The target is a GIY-YIG endonuclease from Caudoviricetes, the tailed phages, or possibly one domain of that protein.

Target sequence: MSLGPTQAHERIDELGLLDASRNPGTYALQVAAPDGVEAVQRQYLTAKGHPLDDGMAERLAACDTVLYVGRSGDVYDRIMDHVDGEVRRASLLEAFDPVDVRGVWPDDDNTDVAERRRAQALAGPATAVWSDGTVF

Its site is mostly helical and rich in acidic residues: Glu10, Asp13 and Asp19 in one stretch, and Asp77, Asp81, Asp84 and the loop residue Glu86 in another. Among them lie Pro5, Thr6, His9, Leu18, Arg22, Tyr76 and Met80. The binder is an 83-residue minibinder with two helices, both of which meet this site.

Starting binder: QLSRAMRRVLRRYRRHRQMMGQRTERKLRAIRQAGEDDDDGDSPEARAARRRAVARLHQRARRNQQDMVQHFLQKWRAARAAQ

Folding the sequences together gives this model.
Amino acid sequence: MSLGPTQAHERIDELGLLDASRNPGTYALQVAAPDGVEAVQRQYLTAKGHPLDDGMAERLAACDTVLYVGRSGDVYDRIMDHVDGEVRRASLLEAFDPVDVRGVWPDDDNTDVAERRRAQALAGPATAVWSDGTVF
Amino acid sequence: QLSRAMRRVLRRYRRHRQMMGQRTERKLRAIRQAGEDDDDGDSPEARAARRRAVARLHQRARRNQQDMVQHFLQKWRAARAAQ
Repeated sequence: MSLGPTQAHERIDELGLLDASRNPGTYALQVAAPDGVEAVQRQYLTAKGHPLDDGMAERLAACDTVLYVGRSGDVYDRIMDHVDGEVRRASLLEAFDPVDVRGVWPDDDNTDVAERRRAQALAGPATAVWSDGTVF
Repeated sequence: QLSRAMRRVLRRYRRHRQMMGQRTERKLRAIRQAGEDDDDGDSPEARAARRRAVARLHQRARRNQQDMVQHFLQKWRAARAAQ
């Protein structure tokens, strides 16, 4: 079930991060990806018009959890932009719907380096993380 | 008389409504600012595009407000039933 603005707001509130999310930082959204590499590639190709790198598709299909990590000067607003559909979505979010807010890190800088470090920190054997066109 | 749970639900709803309203206002200001910064911002095409953007923003805001109220009523009824 796709995450809407009300659900996203409530999730950030449950995390205790409403005030903190009004600042620069990084965030993670969980996305729904189908089982199997072929299904991942079909869904991505349908949405984007070109396939994913095969290694990335394998990674996304193999993990129980798939996260999208992003950064913003106003994290709350950026998350709402993604779930409200008002702004161009990142390539991953055009193909796979967000289903949860997994975290907000207001202590991270709004930089590519901080975003990458957060993505790497969240990645694991069962968790694939998309950040800026790379899958960890 | 309102229980602690019901007061919490109401407080969270009021805050949620305020934050979404502020977001709508920021987006309206952004549309206005983009028109002022565009050399061709007074063309009939540019004005029409801004009108459509404002209409879409209001439509989304209306849907989101309806969802927010429905969510509040669901939580309110649950909290009342539990007291």

All structures and binding outcomes here come from computation, and none has been measured. Each mutant makes one replacement in the baseline, meaning the best design so far.

What happens with Arg51→Ala, in the binder's second helix?

Result: The replacement is predicted to be neutral. Neither the long, charged arginine nor the small alanine keeps a contact with the target, so there is presumably little to lose or gain. The baseline stays as it is.

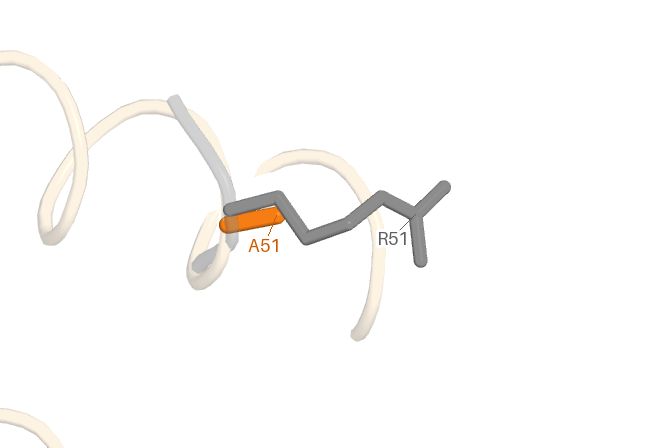
Arg51→Ala, with the old side chain gray and the new one orange; target residues, blue in close-ups, are too distant to appear here. Only one of the repeated predictions is pictured each time, with dashes for its possible hydrogen bonds; the text goes by what most predictions agree on, which may be fewer bonds.

How does His71→Leu, further along the second helix, compare with the baseline?

Result: The two are about level by the score, and His71 stays. Leucine rests against target Thr6 and Glu10, as histidine does. Elsewhere, binder Asp67 gains contact with target Thr6 and binder Lys75 forms a salt bridge with target Glu10, while binder Asn64 loses its hydrogen bond to target Asp84. These shifts may offset one another.

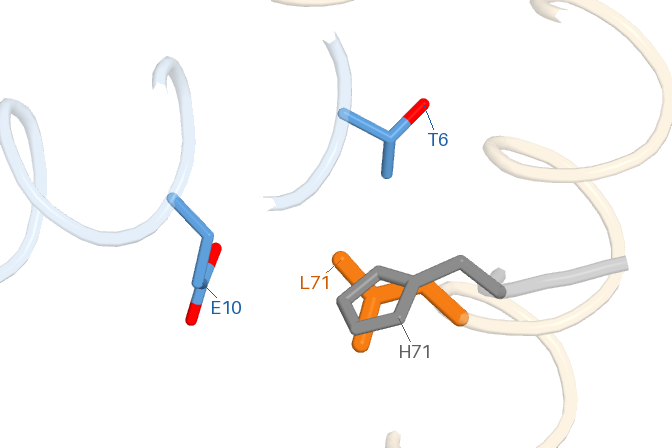
His71→Leu, shown with target Thr6 and Glu10.

What does the charge reversal Arg60→Glu do in the second helix?

Result: It is predicted to impair binding and is not kept. Arginine lies against target Glu86 and forms a salt bridge with it, whereas glutamate puts a negative charge beside target Asp84. Trading attraction for repulsion is the likely cost. Binder Arg12 also loses its salt bridge to target Glu10, although binder Met20 gains packing against target Tyr76 and Met80.

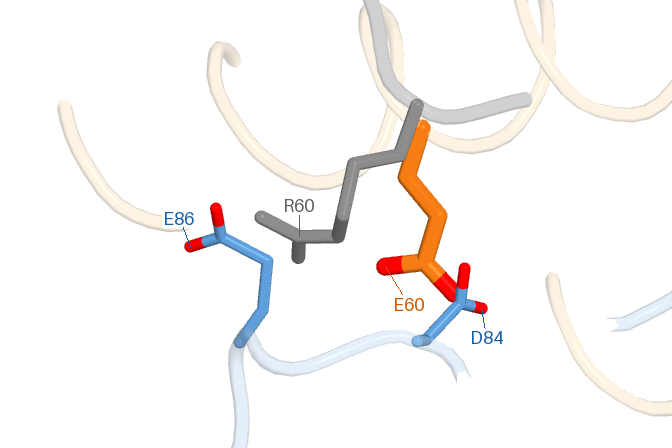
Arg60→Glu, shown with target Asp84 and Glu86.

How does Met19→Gln, in the binder's first helix, fare?

Result: This mutant is a far poorer predicted binder, so Met19 stays. Methionine nestles against target Leu18, Arg22 and Tyr76. Glutamine is similar in length but ends in a polar amide, which probably suits this largely nonpolar patch badly. The mutant cannot be placed reliably on the target, so its own contacts are unknown.

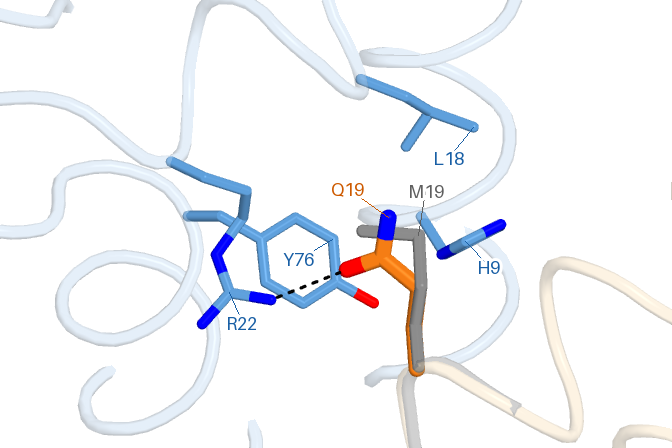
Met19→Gln, shown with target His9, Leu18, Arg22 and Tyr76.

What follows from Asp67→Tyr in the second helix?

Result: Predicted binding is essentially unchanged, and Asp67 remains. Both side chains only graze target Thr6, so the larger ring finds little extra surface. Binder Arg56 gains a salt bridge to target Glu86, while binder Met19 loses contact with target Arg22.

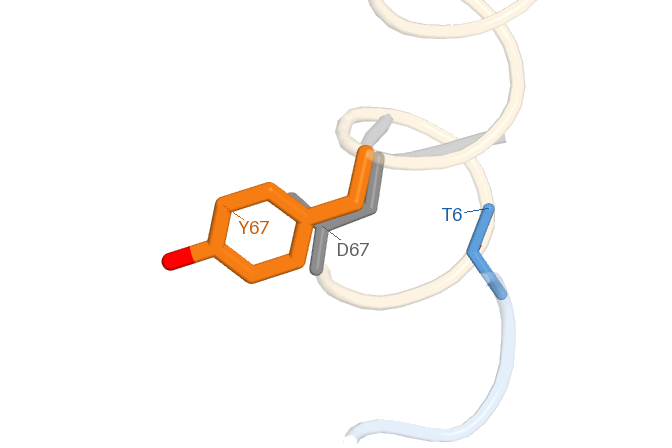
Asp67→Tyr, shown with target Thr6.

What does the charge reversal Arg77→Glu do near the end of the second helix?

Result: The predicted effect is positive, and this mutant becomes the baseline. Neither residue has a lasting contact with the target, so the contacts do not explain the gain. An effect on the arginine-rich binder's own charge balance is possible, but that is conjecture.

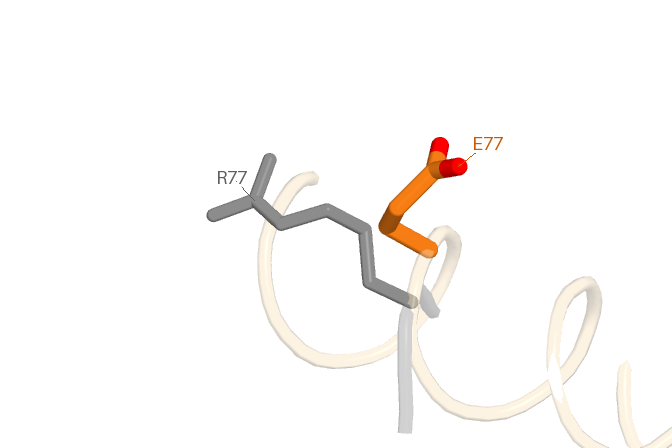
Arg77→Glu, with no target residue near enough to draw.

How does Arg60→Tyr, which puts an aromatic ring in the second helix, compare?

Result: The mutant is inferior by the score and is set aside. In this baseline, arginine forms salt bridges with both target Asp84 and Glu86. Tyrosine touches both but cannot pair with their charges, and binder Asn64 loses its hydrogen bond to target Asp84. Taken with the glutamate mutant, this suggests that the positive charge itself matters.

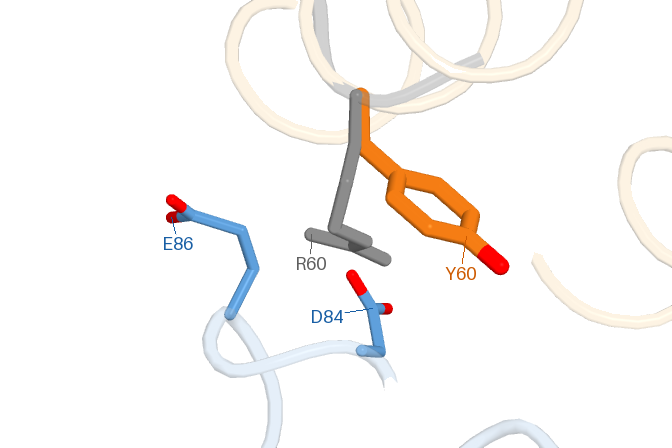
Arg60→Tyr, shown with target Asp84 and Glu86.

What happens with Arg23→Tyr in the first helix?

Result: It is predicted to improve binding and joins the baseline. Arginine forms salt bridges with target Asp81 and Asp84, hydrogen-bonds to the backbone of target Asp77, and lies against target Met80 and Asp81. Tyrosine gives up the salt bridges, packs against Asp77 and Met80, and hydrogen-bonds to Asp81. Its rigid ring may cover the methionine better while its hydroxyl still satisfies an acid. Even an acidic surface need not favor a positive charge at every position.

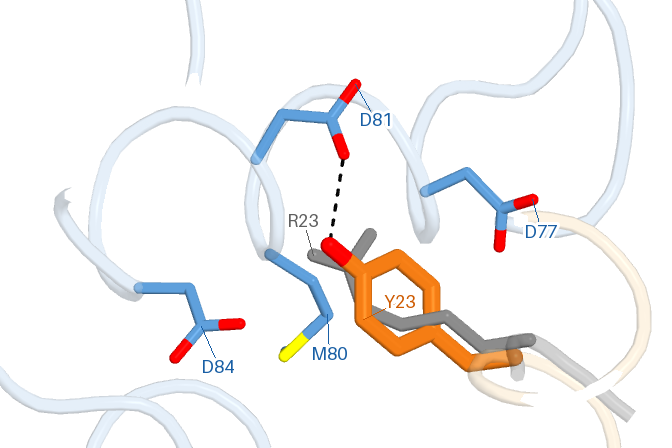
Arg23→Tyr, shown with target Asp77, Met80, Asp81 and Asp84.

With Tyr23 now in the binder, what is the effect of Arg60→Tyr?

Result: The predicted effect is again negative, and Arg60 stays. Here arginine has a salt bridge to target Asp84 and touches target Glu86. Tyrosine instead leans on target Pro5 and Asp84, and the hydrogen bond from binder Asn64 to target Asp84 disappears once more. Packing alone seems unable to substitute for the charge.

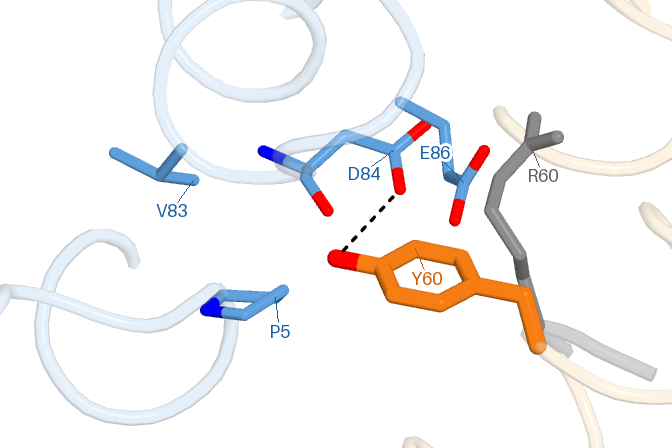
Arg60→Tyr, shown with target Pro5, Val83, Asp84 and Glu86.

How does His16→Met, in the first helix, fare?

Result: This mutant is a better predicted binder and becomes the baseline. Histidine contacts target Thr6 and His9; methionine keeps both and also reaches target Glu10. Nearby, binder Arg12 gains packing against target Asp13, and binder Met20 against target Pro5. The flexible, nonpolar side chain plausibly lets this stretch of helix fit more closely.

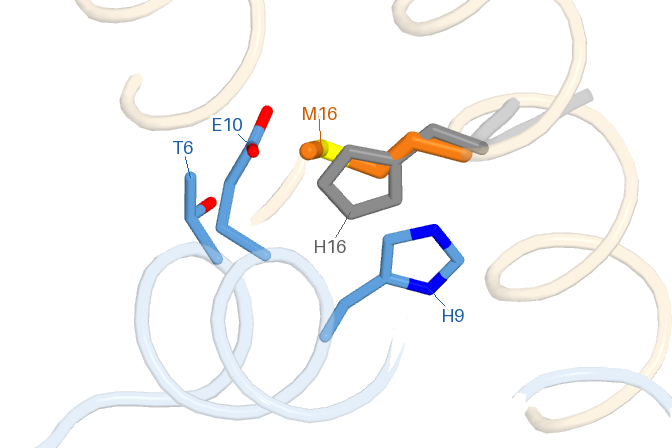
His16→Met, shown with target Thr6, His9 and Glu10.

What comes of Gln74→Glu, which adds a negative charge to the second helix?

Result: The change is predicted to be neutral and is not carried forward. Neither the amide nor the acid engages the target consistently, which may be why the added charge is tolerated.

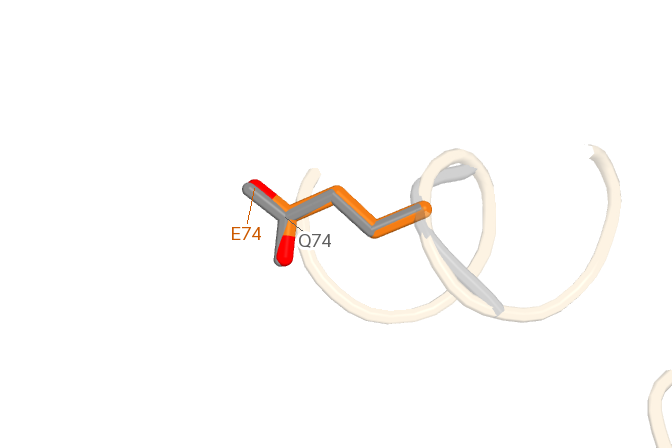
Gln74→Glu, with no target residue near enough to draw.

What does His71→Met do in the second helix?

Result: It leaves predicted binding about the same, so His71 remains. In this baseline, histidine packs against target Thr6 and Glu10 and hydrogen-bonds to the latter. Methionine loses that bond but keeps the packing and adds target Gln7, while binder Lys75 gains a salt bridge to target Glu10. As with leucine, the exchange appears roughly even.

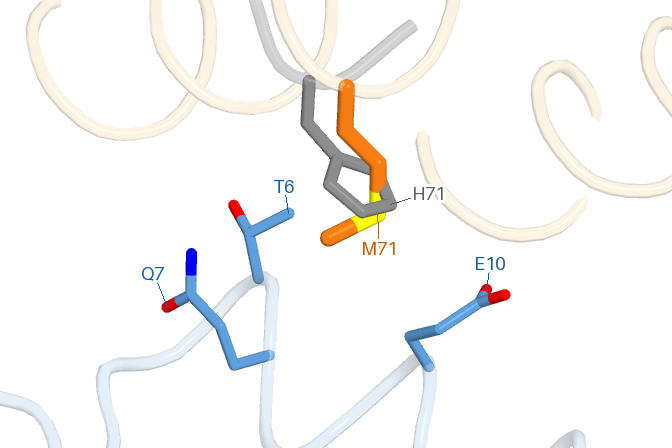
His71→Met, shown with target Thr6, Gln7 and Glu10.

What follows from Glu25→Gln, which removes a negative charge from the first helix?

Result: The mutant is comparable by the score, and the baseline stands. Neither side chain holds a contact with the target, so this charge probably has little bearing on the acidic site.

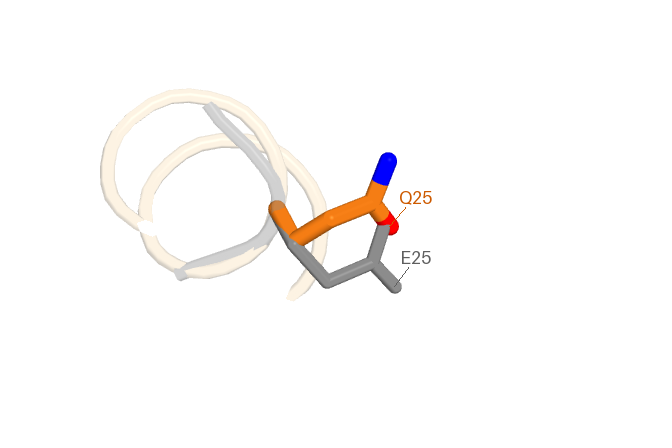
Glu25→Gln, with no target residue close enough to show.

How does Gln22→Gly, also in the first helix, compare?

Result: The predicted effect is neutral, and Gln22 is retained. Neither residue is in steady contact with the target, though the neighboring binder Tyr23 gains packing against target Asp81. Glycine generally destabilizes helices, but no net penalty shows here.

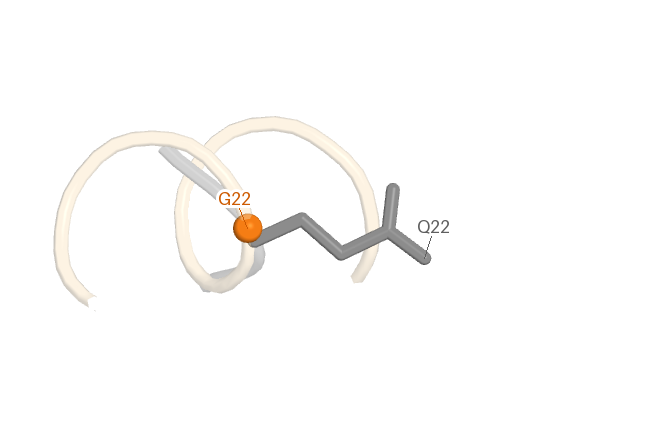
Gln22→Gly, with no target residue near enough to draw.

What does Arg51→Ala do in the second helix of the present baseline?

Result: Once again it makes no clear difference to predicted binding and is not adopted. Both side chains still lack a stable partner on the target, despite the replacements made elsewhere.

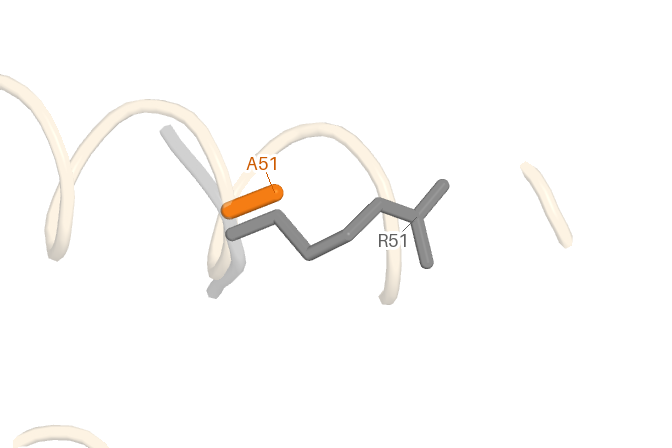
Arg51→Ala, with no target residue close enough to show.

What happens with Lys27→Tyr in the first helix?

Result: The replacement is predicted to be deleterious, so Lys27 stays. Lysine forms a salt bridge with target Asp81, whereas tyrosine lies against target Arg88. Binder Tyr23 gains packing against target Asp81, and binder Arg12 loses its packing against target Asp13. The missing salt bridge is the likeliest cause: only one helical turn from binder position 23, charge appears more useful than a ring.

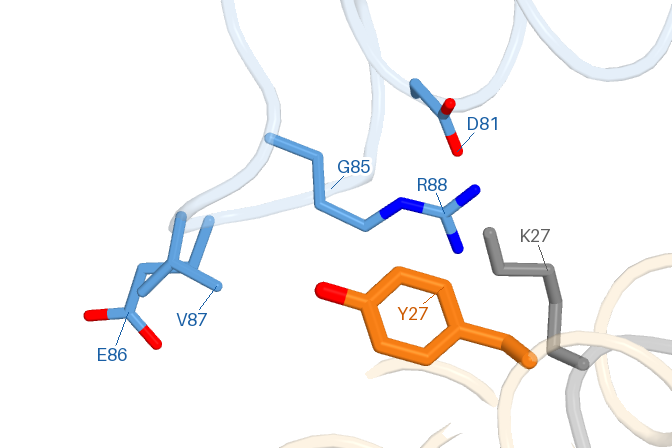
Lys27→Tyr, shown with target Asp81, Gly85, Glu86, Val87 and Arg88.

How does Arg63→Lys, in the second helix, fare?

Result: It is neither superior nor inferior by the score, and Arg63 remains. The positive charge is preserved, and neither side chain makes a persistent contact with the target.

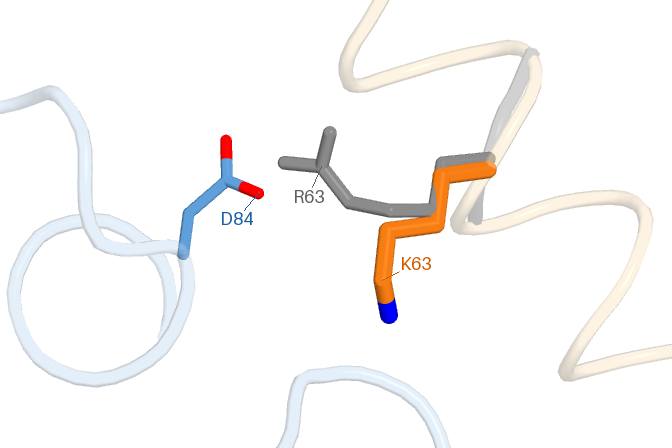
Arg63→Lys, shown with target Asp84.

The best design overall carries His16→Met, Arg23→Tyr and Arg77→Glu. It is a far better predicted binder than the starting design, and its interface is modelled with confidence.

Final binder: QLSRAMRRVLRRYRRMRQMMGQYTERKLRAIRQAGEDDDDGDSPEARAARRRAVARLHQRARRNQQDMVQHFLQKWEAARAAQ

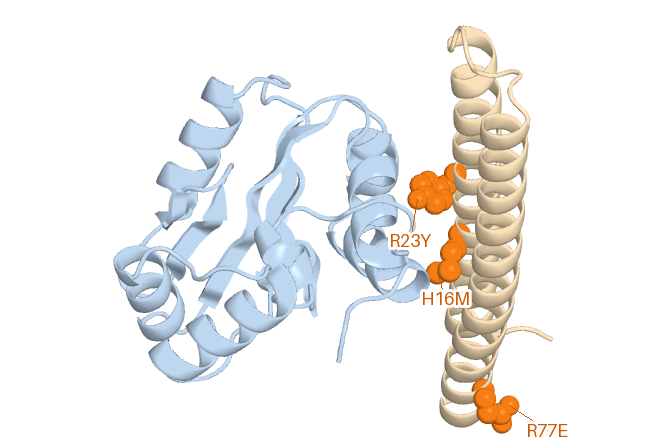
The whole final complex, with the target pale blue, the binder pale orange and the side chains that differ from the start as orange spheres.

The predictions favor a binder with an uncharged center flanked by positive charges. On the first helix, Met16 covers target Thr6, His9 and Glu10, Met19 sits against target His9, Leu18, Arg22 and Tyr76, and Met20 meets target Pro5. Binder position 23 favors tyrosine over arginine, with packing against target Met80 and hydrogen bonding to target Asp81.

Around this center, binder Arg12 pairs with target Glu10 and Asp13, Arg15 with target Asp19, Arg26 with target Asp77, Lys27 with target Asp81, and Arg60 with target Asp84 and Glu86. Of these, only positions 27 and 60 are tested by replacement, and both favor their basic residue. On the second helix, Asn64 adds a hydrogen bond to target Asp84, while position 71 accepts histidine, leucine or methionine against target Thr6 and Glu10.

The predictions argue most strongly against a polar amide at binder position 19, and also against an acid or a tyrosine at 60 and a tyrosine at 27. Replacements away from the interface are mostly neutral, apart from the favorable but unexplained glutamate at binder position 77.